The surface this binder covers, on a DSBA-like thioredoxin domain-containing protein from Actinomycetes, is made of a helical stretch and several neighboring loops, with a mix of nonpolar and charged side chains. The binder is a helical minibinder of 63 residues. All structures and outcomes here are computed, with no experiment to back them.

Target sequence: MDVICSWSYVGFTRFRRAADRARAEGRDVTTRFRPFELAPGAPTDGVPLLDAIRFAFGDHGVEATARVIPIAAAEGLVLNYEKGIATGTFDAHRLIAQADAQGLGEDMVERLFRAHFTDGLHVGDPDTLARLAAEVGVVWDGAAGTGELRAALDKVRDEGVRGVPMFAFAGGPTLTGAVGEGDLSAALAA

Starting binder: VSARDAFAAIKDPELRRRLKRYFRNVTSKEDLEALIRMPFGPTDEDLDDFDEEELLEILEALR

The predicted pose of the binder on its target:
């Protein structure tokens, strides 16, 4: 997953709903979040998100983002692209990794997605990351885990992952892209 | 819409420098294909509008 990926946000939301339903039925569903950077090693200066999309893909790219807005809305999500800040996500992924080790990975990932897409917050900013960690209850060490995250990023790409979202189920399928909640539920039931 | 047209639309030199830095490590076809899925859709079918020549043009424009 990557924090700045709107399709990862939709997919995560669908997955969590399916997982919570399975947990309510008594199933033991555990998650691990593996990092992927859409803009590898990007700096955390922050640029307006629509300017980044327009720079790379023109007005057509900006128009293309409109397709995900109603799909996200059907999941109860508000995507405020006009407020978005395109930024490097390395430190956000370090926070997710520490949260995951504390059993708070799902809550931290949701908060980071919402911070970026809905609140228009700068998820590359150290002060913003510290505040979001405190909101979730994650003990955040802003100076730790750099080597471990670089290894995790390299491993994900070495396994042939070329796009997000991707869902790998232990002993089950790997699902990629615009995966429906029904397919996620079926994968959890197997 | 070409990457050249996108350059013409962004005239602030400081913003243009920051945008080039943001994309500085998007250097391979595979890197660009992952990035394209974000606005255009997350599947290989969503990439059908981009042939190899168009991908190379976008990569050059990001440099």
């Amino acid at each position: 997953m990557d924090v700045i990926c709107s399709w990862s946000y939709v997919g995560f939301t669908r997955f969590r709903r399916a997982a919570d339903r399975a947990r309510a039925e008594g199933r033991d569903v555990t998650t691990r979040f593996r990092p992927f950077e859409l803009a590898p090693g990007a700096p955390t200066d922050g640029v307006p998100l629509l300017d980044a999309i327009r720079f790379a893909f023109g007005d057509h790219g900006v128009e293309a983002t409109a397709r995900v807005i109603p799909i996200a809305a059907a999941e109860g999500l508000v995507l405020n692209y006009e407020k978005g800040i395109a930024t490097g996500t390395f430190d956000a992924h370090r926070l997710i990794a520490q949260a995951d080790a504390q059993g708070l990975g799902e809550d931290m990932v949701e908060r980071l997605f919402r911070a970026h897409f809905t609140d228009g917050l700068h998820v590359g900013d150290p002060d913003t990351l510290a505040r979001l960690a405190a909101e979730v209850g994650v003990v955040w060490d802003g100076a730790a885990g750099t080597g471990e995250l670089r290894a995790a990023l390299d491993k994900v790409r070495d396994e042939g992952v070329r796009g997000v979202p991707m869902f790998a189920f232990a002993g089950g399928p790997t699902l990629t892209g615009a995966v429906g909640e029904g397919d996620l539920s079926a994968a959890l039931a197997a | 819409v070409s990457a050249r047209d996108a350059f013409a639309a962004i005239k602030d030199p400081e913003l243009r420098r920051r945008l080039k830095r943001y994309f500085r490590n998007v250097t391979s076809k595979e890197d660009l294909e992952a990035l394209i899925r974000m606005p255009f859709g997350p599947t290989d079918e969503d990439l059908d509008d981009f042939d190899e020549e168009e991908l190379l043009e976008i990569l050059e424009a990001l440099r």

Every edit is made in the binder, and each variant is built on the best design so far and compared with it.

The first edit is Leu32→Tyr, in helix 3, where the leucine rests against the target's Phe57. The predicted effect is that binding gets weaker. The variant cannot be placed reliably on the target, so its contacts are unknown. Tyrosine may be too bulky or too polar for this spot. Leu32 stays.

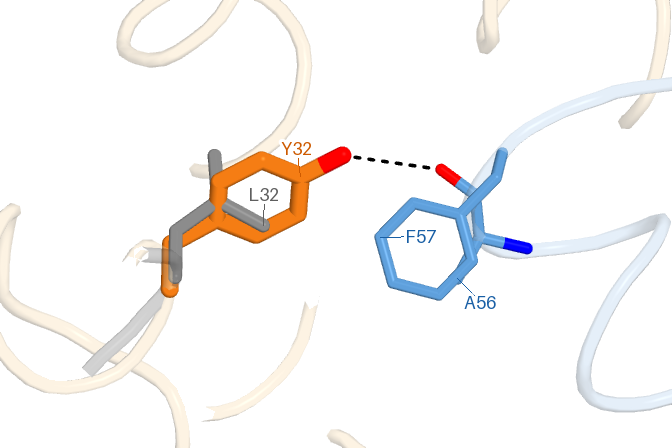
Leu32→Tyr beside target Ala56 and Phe57, with the old side chain gray, the new one orange and target residues blue. Throughout, dashed lines are the polar contacts of just the one model drawn; the text counts only contacts that most of the models share.

Next comes Arg21→Met/Tyr22→Thr/Pro42→Ala. In helix 2, Arg21 touches target Pro43 and forms a salt bridge with Asp45, while Tyr22 lies among target Ala39, Ala42, Ala86 and Thr87. Pro42, in a binder loop, meets target Trp7, Gly177 and Ala178. Think of this set as a downgrade to predicted binding. No trustworthy arrangement emerges, and the set is dropped. Losing a charge pair and two rings could explain the result, but the blame cannot be divided.

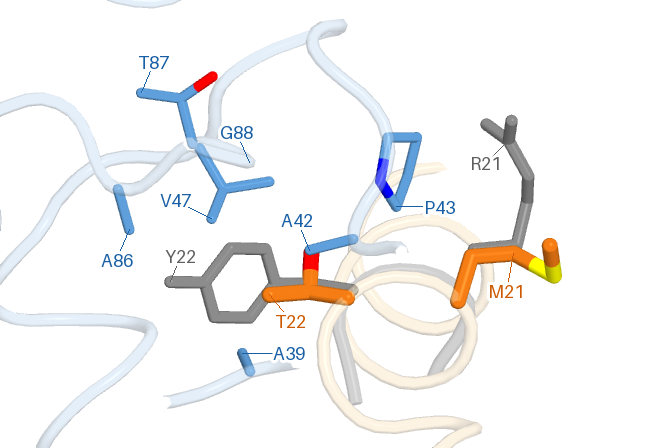
Arg21→Met and Tyr22→Thr near target Ala39, Pro43, Ala86 and Thr87.

Pro39→Val replaces a helix 3 proline that touches target Phe57. In the model, this edit favors binding. Valine keeps that contact and also reaches target Gly61. Glycine has no side chain, so it probably leaves room that a branched nonpolar group can fill. Val39 is carried forward.

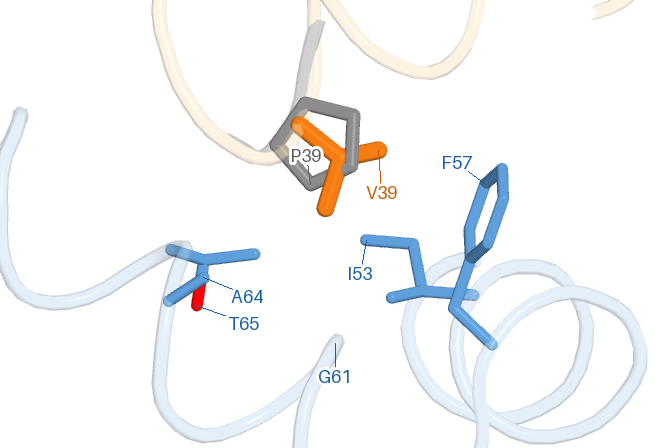
Pro39→Val among target Ile53, Phe57, Gly61 and Ala64.

Arg18→Thr/Phe40→Gln/Pro42→Leu changes the loop proline and two helical residues. Arg18 hydrogen-bonds to the backbone of target Gly46 and leans on Val47. Phe40 nestles against target Phe57, His60, Gly61 and Ala64, and its backbone hydrogen-bonds to target Arg67. It seems from the prediction that these edits are very unfavorable to binding. The complex is too uncertain to read. Losing the phenylalanine ring is one plausible cause, though this variant does not isolate it. None of the edits is kept.

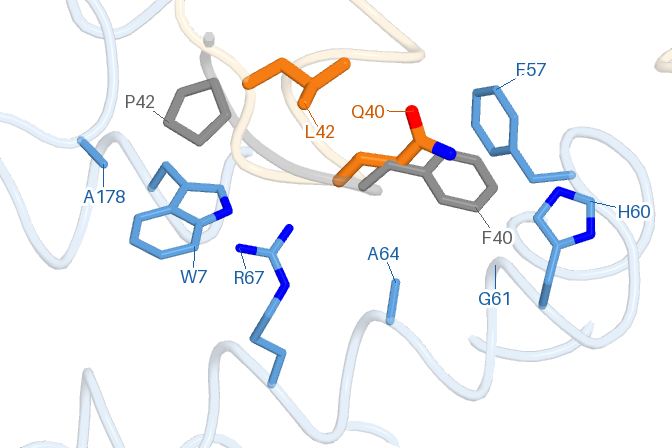
Phe40→Gln and Pro42→Leu near target Trp7, Phe57, His60 and Arg67.

Leu32→Ala/Leu35→Ile/Phe40→Asn alters three helix 3 residues that all touch target Phe57, with Leu35 also meeting target Leu38. Checked in silico, it looks like a large downgrade and is discarded. No dependable binding geometry is found. Alanine and asparagine offer much less nonpolar surface than the residues they replace, which may leave the target's ring poorly covered.

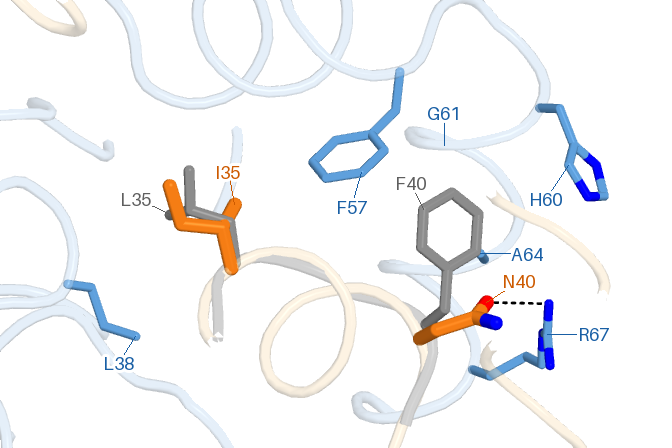
Leu35→Ile and Phe40→Asn near target Leu38, Phe57 and His60.

Tyr22→Lys/Leu62→Glu changes the tyrosine facing the target's loops and a helix 5 leucine lying against target Phe55 and Ala56. The computed verdict is that the pair hurts binding badly, so it is left behind. The binder's placement is unresolved. Both edits put charges at largely nonpolar contacts, where shedding water is likely to be costly.

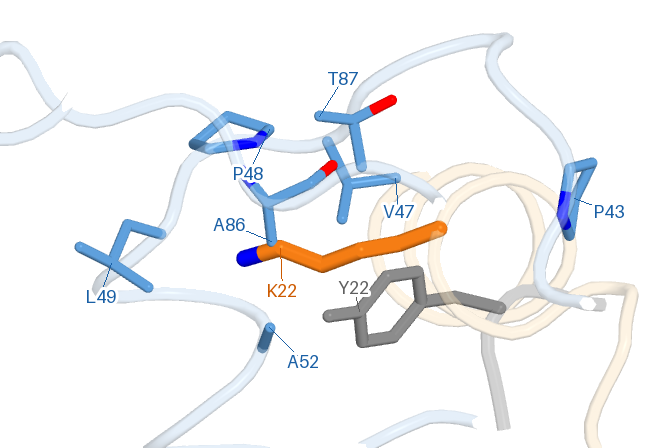
Tyr22→Lys, overlaid on the earlier design's pose, near target Pro43, Val47, Ala86 and Thr87.

Val1→Met/Leu62→Phe edits both ends of the binder. Val1 has no steady partner at this stage, and Leu62 sits on target Phe55 and Ala56. The likely effect, as modelled, is that binding gets stronger. Met1 reaches target Phe57, and Phe62 keeps the leucine's partners, although binder Arg24 loses its hydrogen bond to the backbone of target Gly41. Either larger side chain could improve coverage of the aromatic patch. Both are carried forward.

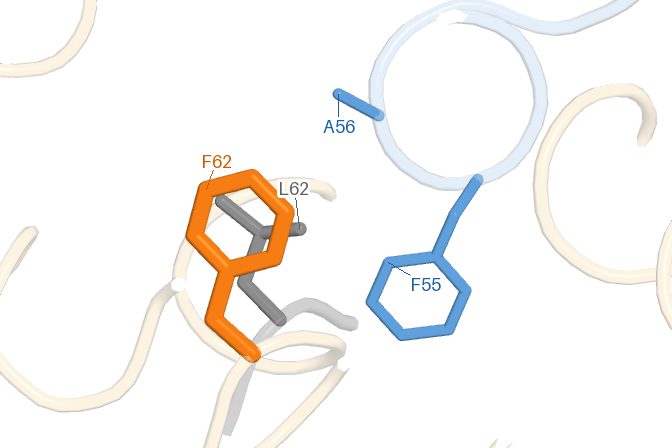
Leu62→Phe beside target Phe55 and Ala56.

Arg18→Ser shortens the helix 2 residue that bonds to the backbone of target Gly46 and touches Val47. Think of it as a neutral edit for predicted binding. Serine only grazes target Val47, while binder Arg24 regains its bond to target Gly41. The lost contacts may be worth little, or the recovered bond may offset them. The best design so far keeps Arg18.

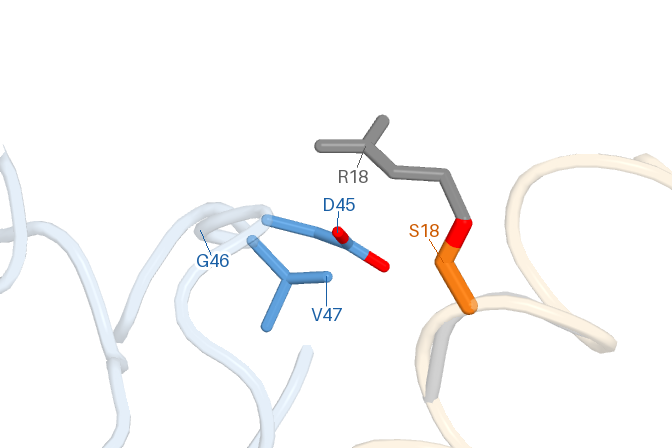
Arg18→Ser beside target Asp45, Gly46 and Val47.

Tyr22→Arg replaces the ring that lies among target Ala39, Ala42, Ala86 and Thr87. This edit is predicted to disfavor binding. Arginine still touches target Ala86 and hydrogen-bonds to the backbone of Thr87, but leaves the other two alanines. Gains elsewhere, including a salt bridge from binder Arg18 to target Asp45, do not make up the difference. A flat ring probably fits these loops better than a flexible charged chain, and Tyr22 stays.

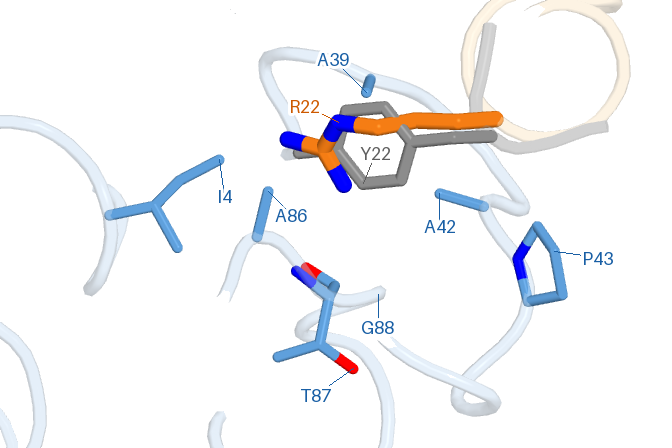
Tyr22→Arg among target Ala39, Ala42, Ala86 and Thr87.

Ala6→Phe/Met38→Ala/Thr43→Gly spans three parts of the binder. Ala6, in helix 1, only brushes target Arg54, Phe55, Ala56 and Gly58. Met38, in helix 3, touches target Cys5 and Leu38, and its backbone bonds to target Trp7. Thr43, in a loop, has no stable contact. It seems from the model that this set is strongly favorable to binding.

Phe6 now lies against target Asp51, Arg54 and Phe55, Ala38 retains only target Leu38, and Gly43 still lacks a steady partner. Binder Met1 gains hydrogen bonds to target Asp59 through its own backbone, while a few side-chain contacts elsewhere disappear. The new ring filling space beside the target helix is an appealing explanation, but no edit is tested alone. All three are carried forward.

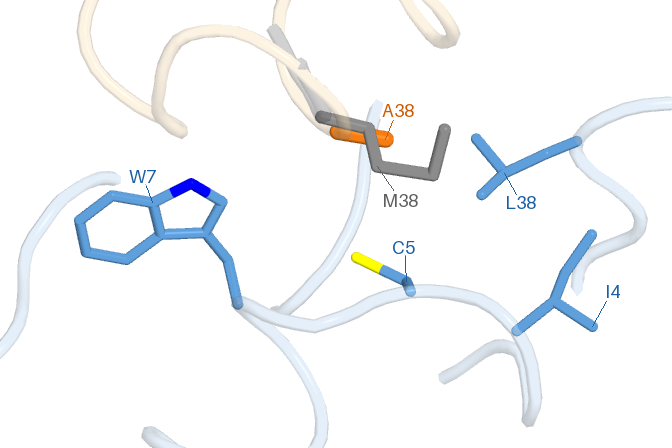
Met38→Ala near target Ile4, Cys5, Trp7 and Leu38.

Phe40→Gln, now on its own, replaces the ring set against target Phe57, His60, Gly61 and Ala64. Checked in silico, it looks like a major downgrade. Glutamine merely skims target Trp7 and Arg67, and the backbone bond to Arg67 is gone, as are binder Met1's bonds to target Asp59. This site appears to need a large nonpolar group, consistent with both earlier variants that put an amide here. Phe40 remains.

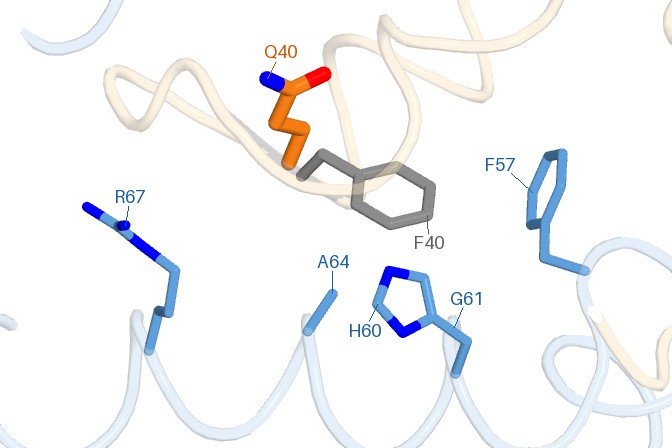
Phe40→Gln beside target Phe57, His60, Gly61, Ala64 and Arg67.

Phe7→Trp/Ala38→Ile enlarges a helix 1 residue touching target Phe55 and the alanine touching target Leu38. The computed reading is that the pair seems to hurt binding. Trp7 adds a hydrogen bond to the backbone of target Phe55, and Ile38 recovers the contacts that methionine made. However, binder Arg37 loses its bond to the backbone of target Arg162, and other contacts shift. The added bulk may disturb how the binder sits, and neither edit is kept.

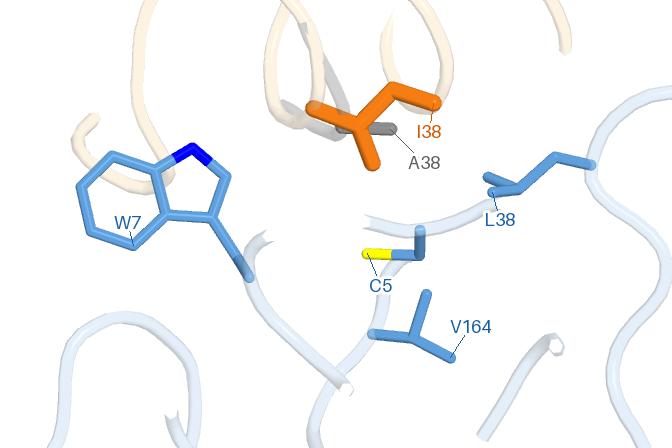
Ala38→Ile near target Cys5, Trp7, Leu38 and Val164.

Asn25→Phe/Gly41→Trp changes two binder loop residues. Asn25 touches target Pro40 and hydrogen-bonds to its backbone, while Gly41 lightly meets target Trp7. The expected effect is that binding gets much weaker. Phe25 spreads over target Leu38, Ala39 and Pro40 without the hydrogen bond. Trp41 reaches target Gly177 and Ala178, and its backbone bonds to target Trp7. These added contacts do not explain the result; the lost bond or strain from replacing a flexible glycine might. The pair is dropped.

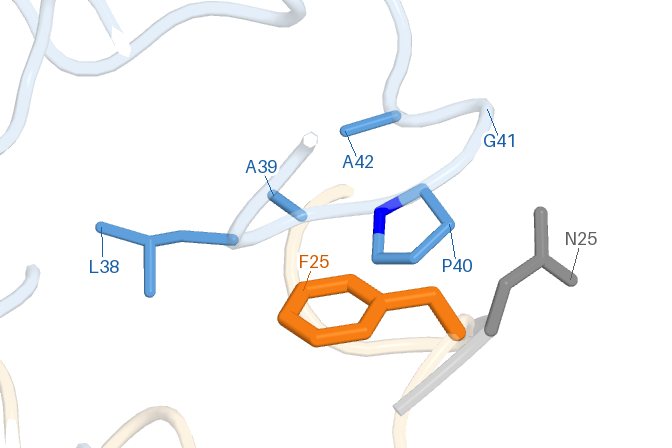
Asn25→Phe beside target Leu38, Ala39 and Pro40.

Leu35→Ile/Val39→Leu exchanges aliphatic residues in helix 3, where Leu35 now touches target Leu38, and Val39 touches target Phe57 and Gly61. Think of the pair as neutral for modelled binding. Ile35 adds target Phe57, and Leu39 adds target Ile53 and Ala64, while binder Lys20 leaves target Phe55. This region may already be adequately filled. The best design so far is unchanged.

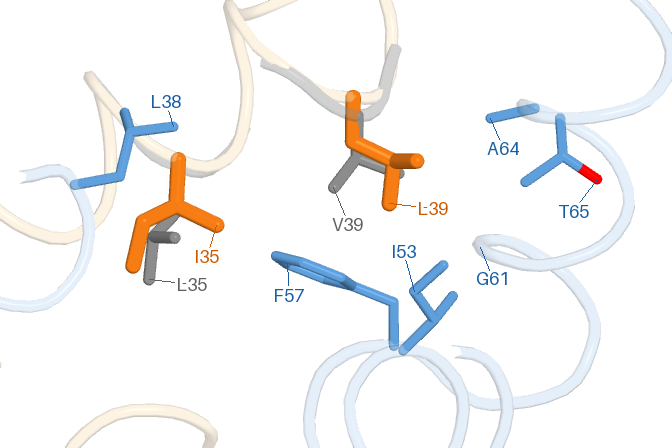
Leu35→Ile and Val39→Leu among target Leu38, Ile53, Phe57 and Ala64.

Phe62→Trp enlarges the helix 5 ring that rests on target Phe55 and Ala56. In the prediction, this edit strongly disfavors binding. Tryptophan has the same partners, so the local contacts offer no explanation. Farther away, binder Met1 loses its bonds to target Asp59 and binder Phe6 leaves target Asp51, suggesting that the larger ring shifts the fit. Phe62 stays.

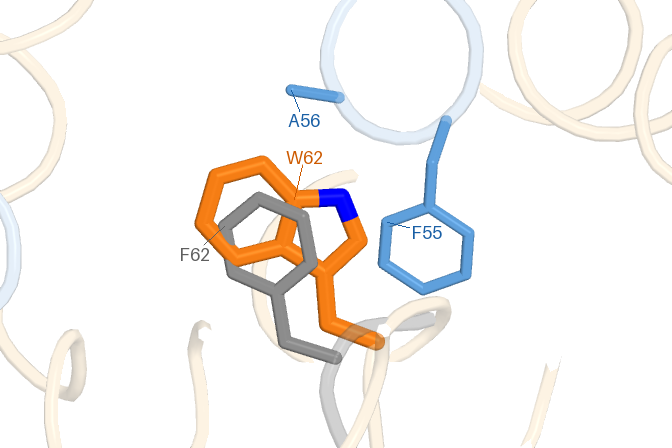
Phe62→Trp beside target Phe55 and Ala56.

Leu19→Trp replaces a helix 2 leucine seated among target Val47, Asp51, Ala52 and Phe55. Placed in the best design so far, it seems very unfavorable to predicted binding. Tryptophan meets the same residues, but binder Leu15 loses target Val47 and binder Phe6 loses target Asp51. Leucine probably fills this space already, so a double ring would displace its neighbors. The edit is not kept.

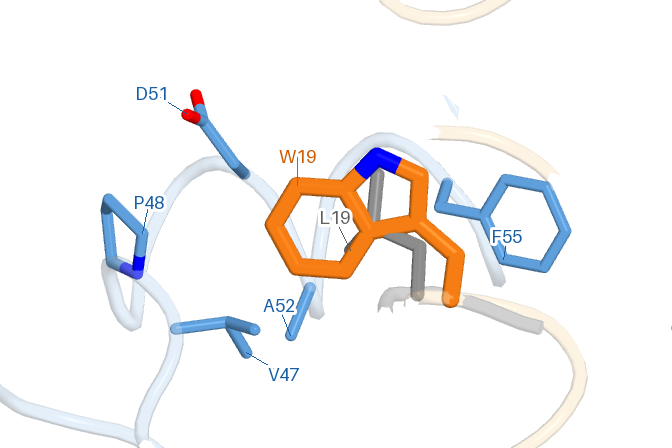
Leu19→Trp among target Val47, Asp51, Ala52 and Phe55.

The best design overall carries Val1→Met/Ala6→Phe/Met38→Ala/Pro39→Val/Thr43→Gly/Leu62→Phe and is predicted to bind far better than the starting binder.

Final sequence: MSARDFFAAIKDPELRRRLKRYFRNVTSKEDLEALIRAVFGPGDEDLDDFDEEELLEILEAFR

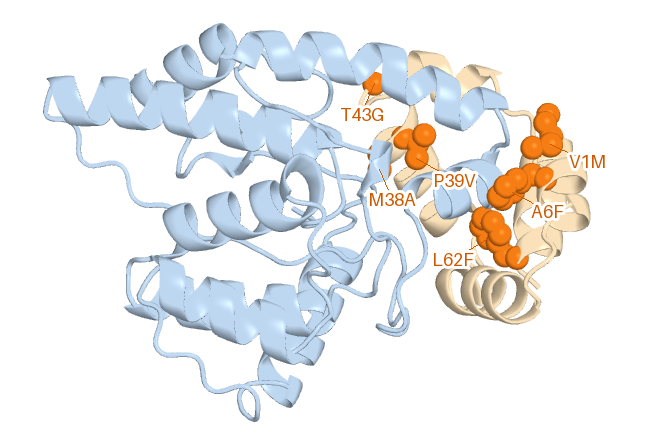
The final complex, with the target pale blue, the binder pale orange and side chains that differ from the start as orange spheres.

Against this target, the predictions favor well-fitted nonpolar cover for its Phe55 and Phe57. Binder Phe6, Phe7, Leu19, Phe23 and Phe62 gather around the first, and Met1, Leu32, Ile36, Val39 and Phe40 around the second. Single edits support leucine at binder positions 19 and 32, valine at 39, phenylalanine at 40 and 62, and tyrosine at 22 against the target's loops. Met1, Phe6, Ala38 and Gly43 are favored only as members of their sets. Polar contacts complete the modelled interface, including salt bridges from binder Arg21, Glu30, Asp31 and Asp46 to target Asp45, Arg162, Arg157 and Arg67, respectively, though none is tested alone.

The predictions tolerate serine at binder position 18 and a paired aliphatic swap at 35 and 39. They argue against amides at 40, positive charge at 22, tyrosine at 32 and tryptophan at 19 or 62. They favor side chains sized to the available space, since a larger residue can touch as much of the target, or more, and still give a poorer predicted interface.